A histidine, flanked by arginine and lysine side chains, stands out in the largely helical site on this target, a DUF2087 domain-containing protein from Amycolatopsis. The binder is an antibody Fv, numbered sequentially along each chain.

Target: MASPEALVSALADPERLMLFARICTSPDGLPIAEDRHTAKLAMRLVSAGIVTVDGDRYRAVPQAFRDSLAKPANDPLEALFSRGRLTAIPRPGKLRQALLVKLAEQFEPGRVYTEPEVRAKLAAIYEDHAALRRYLVDAGLLQRSNDGRAYGRPAEARSGLETDGRRTHV

Starting design: VH: QVQLQQSGAELMKPGASVKISCKATGYTFIDYDIEWVKQRPGHGLEWIGEIDPENGNTNYNEKFKGKATFTADTSSNTAYMQLSSLTSEDSAVYYCARNGGSEYVPLKYWGQGTSVTVSS VL: DIKMTQSPSSMYASLGERVTITCKASQDIGSKLSWFQQKPGKSPKTLIYRASNLVDGVPSRFSGSGSGQDYSLTISSLEYEDMGIYYCLQHSSDHSTFGSGTKLEIK

Here is the predicted structure of the unmutated complex.
Amino acid sequence: MASPEALVSALADPERLMLFARICTSPDGLPIAEDRHTAKLAMRLVSAGIVTVDGDRYRAVPQAFRDSLAKPANDPLEALFSRGRLTAIPRPGKLRQALLVKLAEQFEPGRVYTEPEVRAKLAAIYEDHAALRRYLVDAGLLQRSNDGRAYGRPAEARSGLETDGRRTHV
Amino acid sequence: QVQLQQSGAELMKPGASVKISCKATGYTFIDYDIEWVKQRPGHGLEWIGEIDPENGNTNYNEKFKGKATFTADTSSNTAYMQLSSLTSEDSAVYYCARNGGSEYVPLKYWGQGTSVTVSS
Amino acid sequence: DIKMTQSPSSMYASLGERVTITCKASQDIGSKLSWFQQKPGKSPKTLIYRASNLVDGVPSRFSGSGSGQDYSLTISSLEYEDMGIYYCLQHSSDHSTFGSGTKLEIK
């Protein structure tokens, strides 16, 4: 199952793109290349799911593109992103909370991060990374040390609902 | 655009080793082999061999086994050829080259060449 | 290894003349043959691949033909810029082999 980003990445080399075009325009499928160099490029297209090997031929799988669009792209959370970047922060509410939970997943539970490390992760997603950081802290999804130099993800994140019998809470 | 930029000329003594670099830009380095070619004055072109940067696999012309060693560094997109135990017969221009991909075109893109001079 | 016999080793030709250079392989190479041009002080340049296919940007006066063991490069009307050394290369086996080269000079 390939994301739209994976499909684009598979075609991001001009000669790999041209090979895909040759496969698409071969009505009976393109014969599998004898030379290993072309075969190597073709296998990257196969690994991405847009080409399949059918006997001694490569065949395009155009349905893979439609299938990638039918995935949770209808998810309102996914709709906030374009090319892996957040387009806007939604108003306070369920959608903002879901966004913040998703962004918190970038941080490993139990690992301590410096302010520049947090900034770098969030700036890759959104221009106003300080706003994202503030919202994450305000929501309790990211904890800030008293001196503001260290950040951590709380161990009581939703994925750890199974109680270990210990009151590690503080 | 595909470019292969080779290291500069080398003046070497017999018995030494030399390492020539070939820095690749304008394409996905691990997708294509790097091939190496020798040109001595008066002797034309000789195919030395090739390396697959993705896995490090090499294929050498028998004449050059033990003489040439290929490596590739995927973090710097640079292929290398080391020539060992240099003699005057190793004085040549050495090229790196890359194939074309959508249809196989051997040695479609060439580096500018690196001159190695071995003098006693 | 597959041996490539290239002829002539050198030649003189006049502007506008039709020029033909040949390569003979020691065995059938299935049209897996390329032609290269090298001008003085420059890297080689690929002209033809798979015996007859012109690389993009190469002038249409260049053509390649042949099959099996026998291959030719033809320049239909020689120009000054065509002066240089021409090589064939077989790539049928794991180990590629160049022909010995043809030096083309204009008189």

All structures and binding effects here are computed, and none has been measured. Each variant is compared with the reference, the best design up to that point.

Heavy S102M with heavy Y109N is expected to hurt. S102 lies against target M18 and L19, its backbone hydrogen-bonding to R22, while Y109 hydrogen-bonds to target E15. The variant has no reliable placement; a crowded methionine or a short asparagine could be responsible.

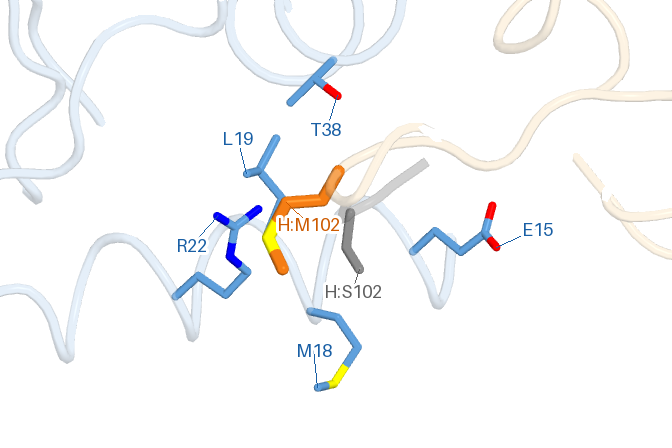
Heavy S102M on the reference pose near target M18, L19 and R22, with the old side chain gray, the new orange and target residues blue. Each close-up shows one of several predicted models, with close polar atoms joined by dashes; the text goes by what most predictions agree on, which may be fewer bonds.

Heavy Y104F with light H95P is predicted to be harmless, with no gain either. Phenylalanine rests on target D35 and H37 as tyrosine does, suggesting that the hydroxyl is dispensable. Neither residue at light 95 keeps steady contact, and the reference stays.

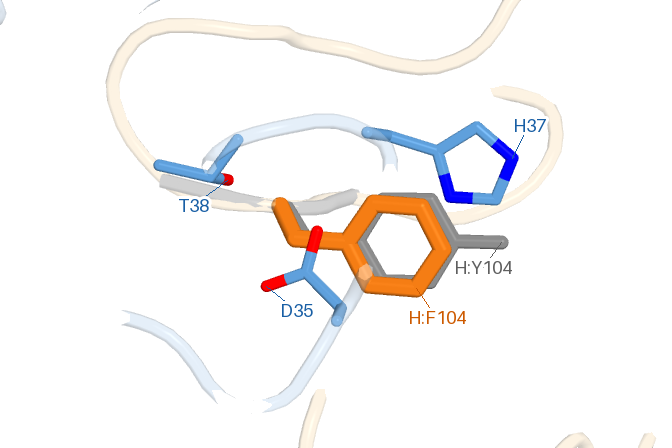
Heavy Y104F beside target D35, H37 and T38.

With heavy D33Q, in CDR-H1, predicted affinity increases. Glutamine still leans on target H37 but gives up aspartate's hydrogen bond to it and salt bridge to R36. Light D94 now pairs with that arginine, which may compensate, and heavy T28 gains contact with target D13. This variant becomes the reference.

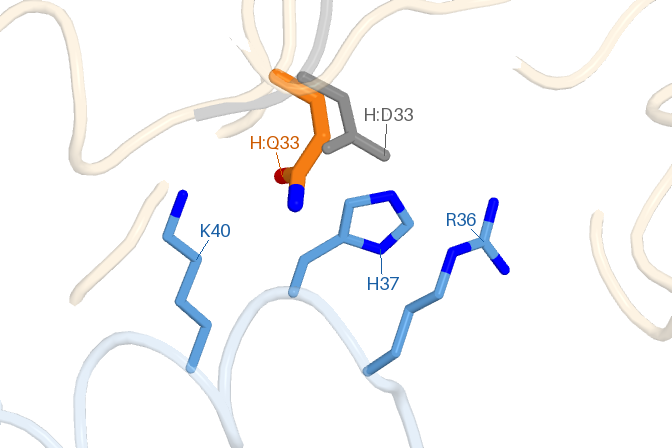
Heavy D33Q with target R36, H37 and K40.

Light D94S, in CDR-L3, is predicted to diminish binding. The new salt bridge to target R36 disappears and serine makes no lasting contact, so the charge appears useful in this setting.

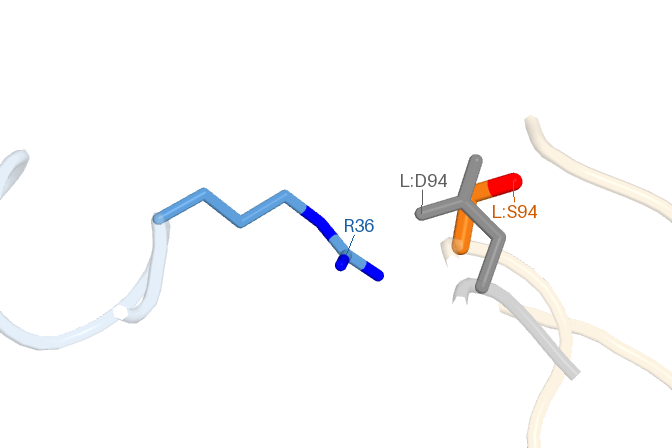
Light D94S next to target R36.

Heavy Y32I plus heavy Y104H is much less likely to bind, by the model. Y32 hydrogen-bonds to target D13 and touches L41, while Y104 covers target D35 and H37. Isoleucine cannot make that bond and histidine offers a smaller ring, but the resulting pose is too uncertain to separate their effects.

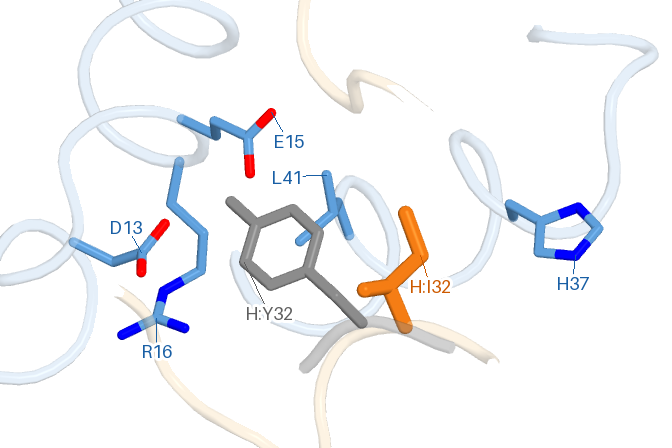
Heavy Y32I among target D13, E15 and L41.

Heavy D31T with heavy R98K is predicted to be very harmful. D31 forms salt bridges with target R16 and R44, and R98 forms one with target E15. Threonine removes a charge and lysine shortens a reach; either might explain why no convincing complex emerges.

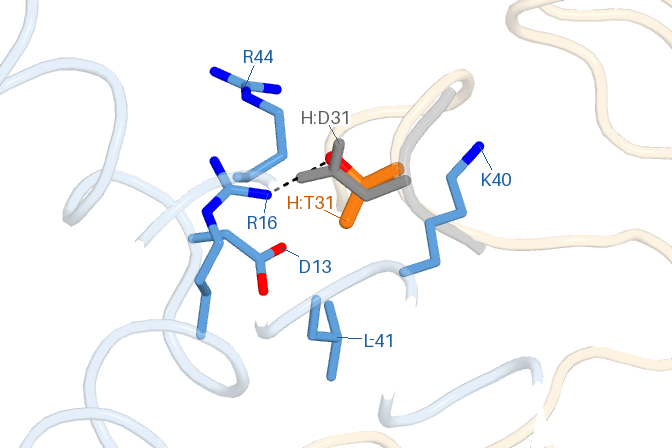
Heavy D31T near target D13, R16 and R44.

Predicted affinity decreases sharply for heavy Y32N with heavy D52G. The pair removes the ring lying on target D13 and L41 and the CDR-H2 carboxylate bound to target K40. The model cannot place the variant with confidence.

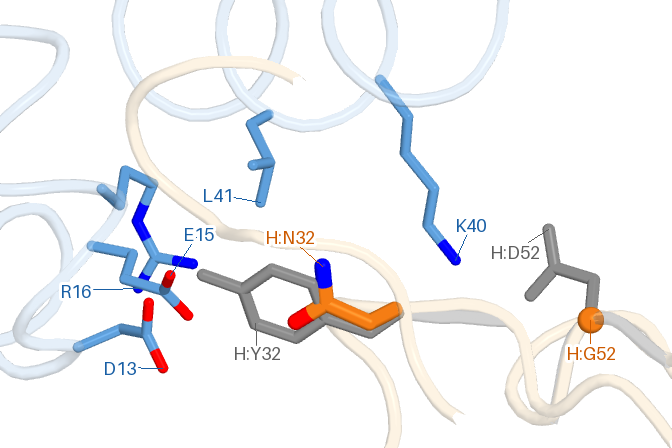
Heavy Y32N and D52G on the reference pose, with target D13, K40 and L41.

Heavy D31Q alone is expected to hurt badly. Glutamine is polar but cannot form salt bridges with target R16 and R44, and the pose becomes uncertain. Those bridges seem to outweigh any repulsion between the aspartate and nearby target D13.

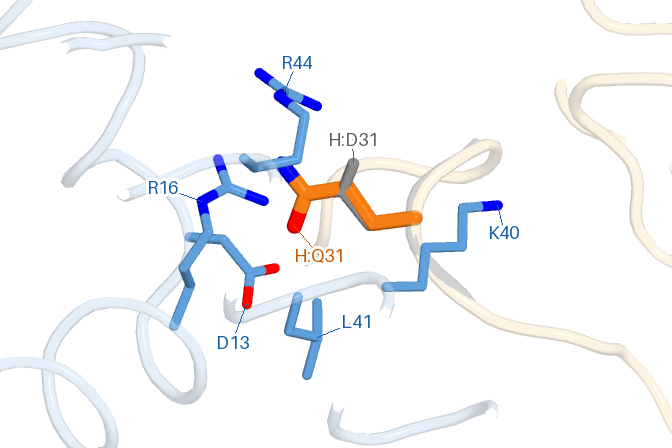
Heavy D31Q on the reference pose, near target D13, R16 and R44.

Heavy G100Q, in CDR-H3, is predicted to be harmful. Glycine only grazes target E15, whereas glutamine presses against it and forms a hydrogen bond. However, the binder shifts, parting heavy T28 from target D13 and heavy D31 from target L41. Making room for the side chain may cost more than the new contacts return.

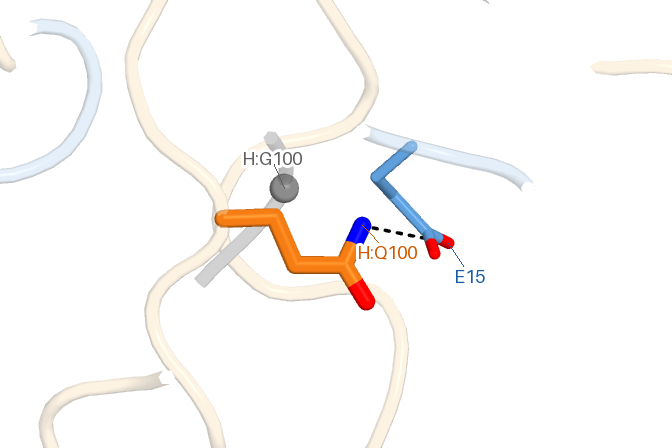
Heavy G100Q beside target E15.

Combining heavy Y27G and heavy Y32N is predicted to diminish binding greatly. Y27 hardly reaches target D13, while Y32 hydrogen-bonds to it and meets L41. No dependable pose remains, perhaps because losing two rings unsettles CDR-H1 as well as its contacts.

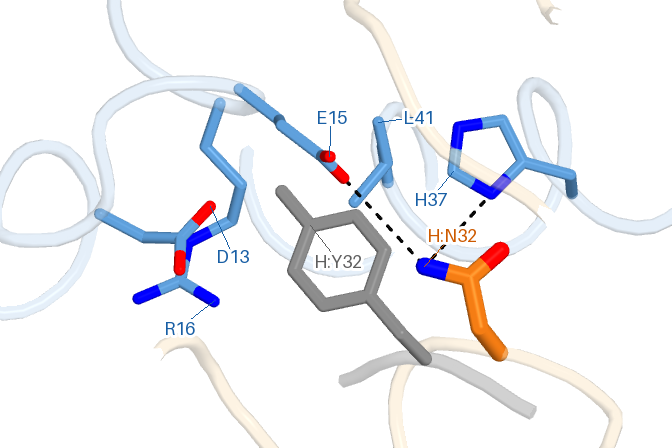
Heavy Y32N with target D13, E15 and L41.

Heavy E54R with heavy Y109H is far less likely to bind, by the model. Arginine puts a positive charge where E54 pairs with target K40, and histidine may fall short of Y109's hydrogen-bond partner, target E15. Repulsion is plausible, though the variant's placement is unresolved.

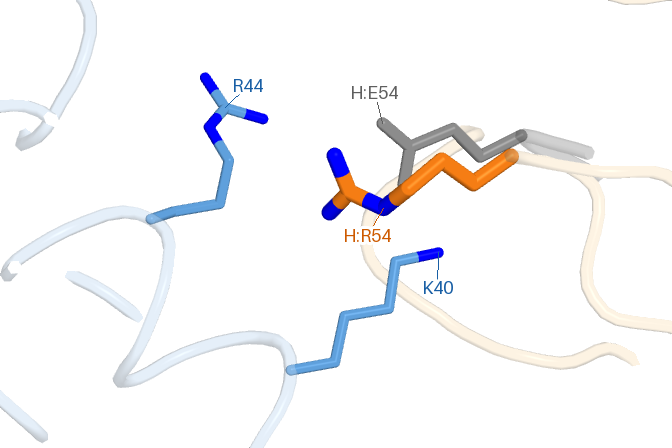
Heavy E54R on the reference pose, facing target K40 and R44.

For heavy D31S with heavy E35Q, predicted affinity decreases steeply. E35 only brushes target H37, whereas D31 holds target R16 and R44. The model finds no clear arrangement, consistent with the need for charge at 31, although E35Q may contribute.

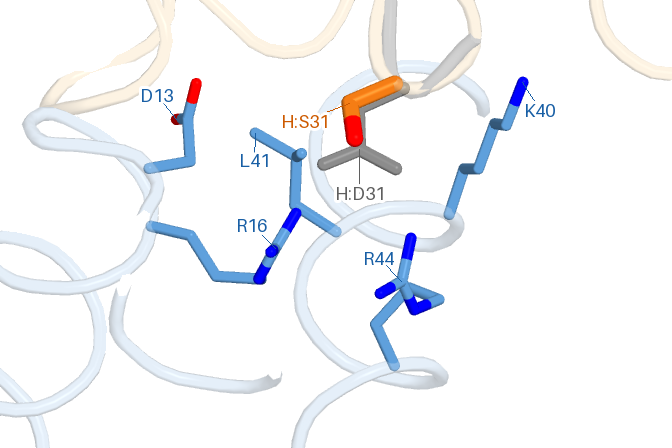
Heavy D31S near target D13, R16 and R44.

Heavy D31R with heavy Y109M is expected to hurt severely. Arginine would face target R16 and R44 with their own charge, and methionine lacks the hydroxyl that binds target E15. The pair yields no trustworthy pose.

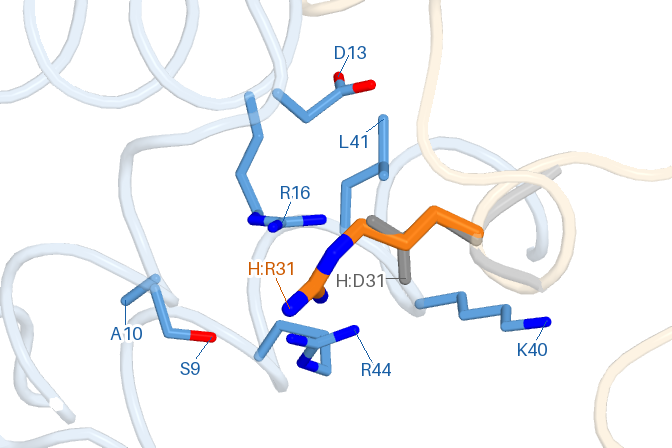
Heavy D31R on the reference pose, among target D13, R16 and R44.

Heavy E50T together with heavy E54R is predicted to be highly harmful. E50 forms a salt bridge with target R36 and a hydrogen bond with H37, and E54 pairs with target K40. The complex becomes poorly defined, plausibly because CDR-H2 loses two acids and gains a base opposite a positive surface.

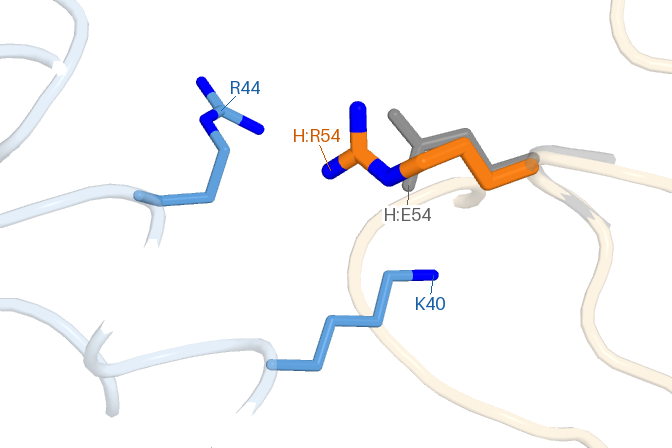
Heavy E54R on the reference pose, beside target K40 and R44.

Heavy D52Y makes the design much less likely to bind, by the model. A bulky neutral ring replaces the carboxylate paired with target K40, and no firm pose is found. Lost charge, crowding or both could account for this.

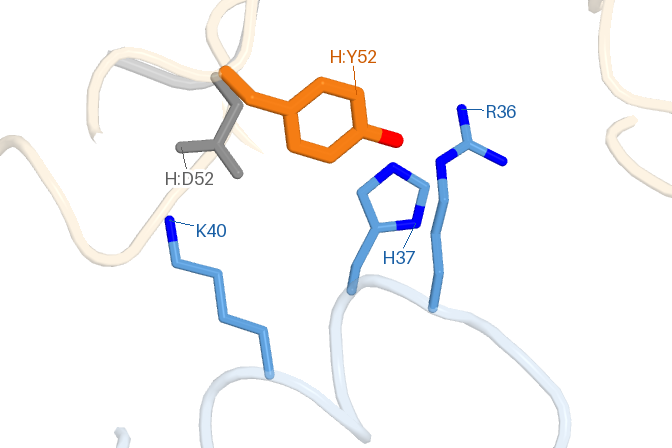
Heavy D52Y on the reference pose, near target R36, H37 and K40.

Heavy Y32K with light D94S is predicted to boost binding greatly. Lysine keeps tyrosine's contact with target L41 and replaces its hydrogen bond to D13 with salt bridges to both D13 and E15. Light S94 trades the salt bridge to target R36 for a backbone hydrogen bond. Heavy Q33 also bonds to the R36 backbone, and heavy N99 and G100 engage target H37, while heavy T28 leaves target D13. Since D94S alone is predicted to hurt, lysine between the two acids is the likelier driver, though it is never tested alone. Both replacements enter the reference.

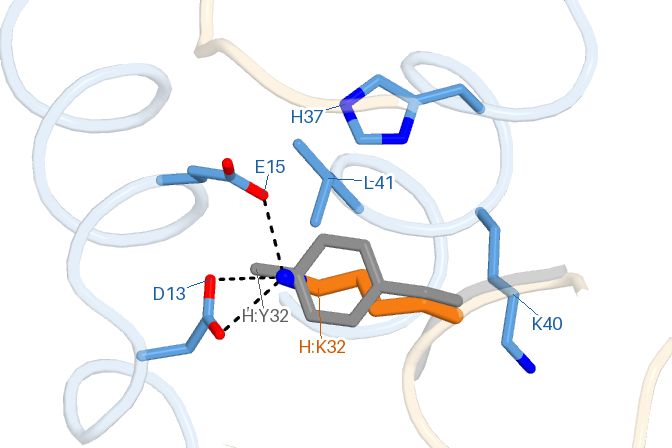
Heavy Y32K near target D13, E15 and L41, with the old binder laid onto the new pose.

Heavy E103D with heavy L107M is expected to help. In the reference, E103 lies against target R22 without a salt bridge; the shorter aspartate keeps the contact and forms one. Neither residue at 107 steadily touches the target. Better charge pairing is a reasonable explanation, but an indirect effect of methionine cannot be excluded. Both are kept.

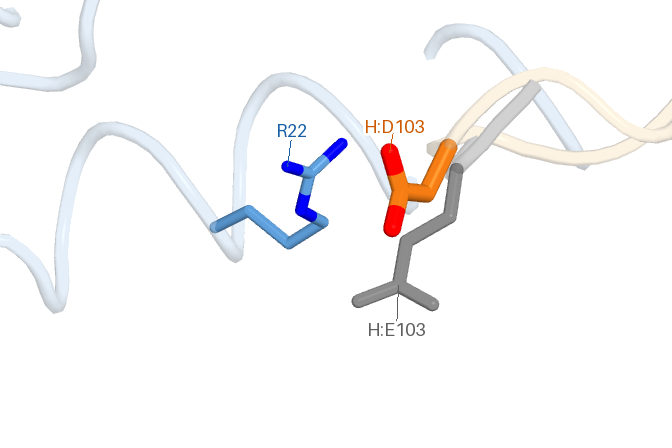
Heavy E103D beside target R22.

The best design overall carries heavy Y32K, D33Q, E103D and L107M and light D94S. Its interface is modelled with confidence, and its predicted binding is far better than that of the starting design.

Final design: VH: QVQLQQSGAELMKPGASVKISCKATGYTFIDKQIEWVKQRPGHGLEWIGEIDPENGNTNYNEKFKGKATFTADTSSNTAYMQLSSLTSEDSAVYYCARNGGSDYVPMKYWGQGTSVTVSS VL: DIKMTQSPSSMYASLGERVTITCKASQDIGSKLSWFQQKPGKSPKTLIYRASNLVDGVPSRFSGSGSGQDYSLTISSLEYEDMGIYYCLQHSSSHSTFGSGTKLEIK

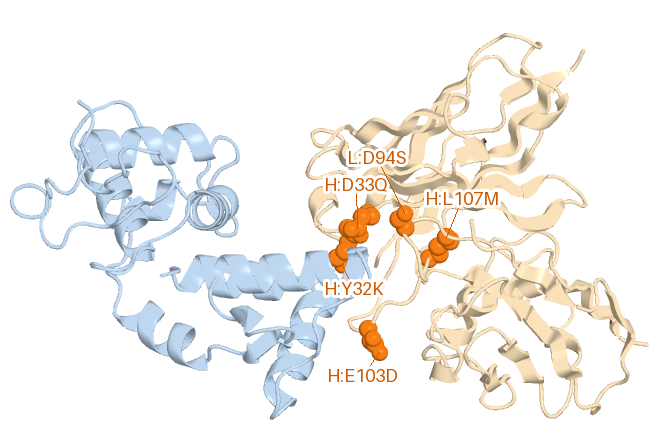
The final complex, with the target pale blue, the binder pale orange and side chains that differ from the start as orange spheres.

The predictions favor a binder that matches this site charge by charge. Acids belong at heavy 31 for target R16 and R44, heavy 52 and 54 for K40, heavy 50 for R36, and heavy 103 for R22. Single replacements support the aspartates at 31 and 52 most directly. The target's acids call for bases: heavy K32 for D13 and E15, heavy R98 for E15, and light K32 for E34.

Around target H37, the favored design keeps a tyrosine or phenylalanine ring at heavy 104 and a compact stretch at heavy 100 to 102 that bonds through its backbone. Neutral glutamine suits heavy 33, while serine at light 94 is supported only alongside heavy K32. The predictions argue against neutralizing or reversing the acids at heavy 31, 52 and 54, and against adding bulk at heavy 100, even when it brings a new hydrogen bond.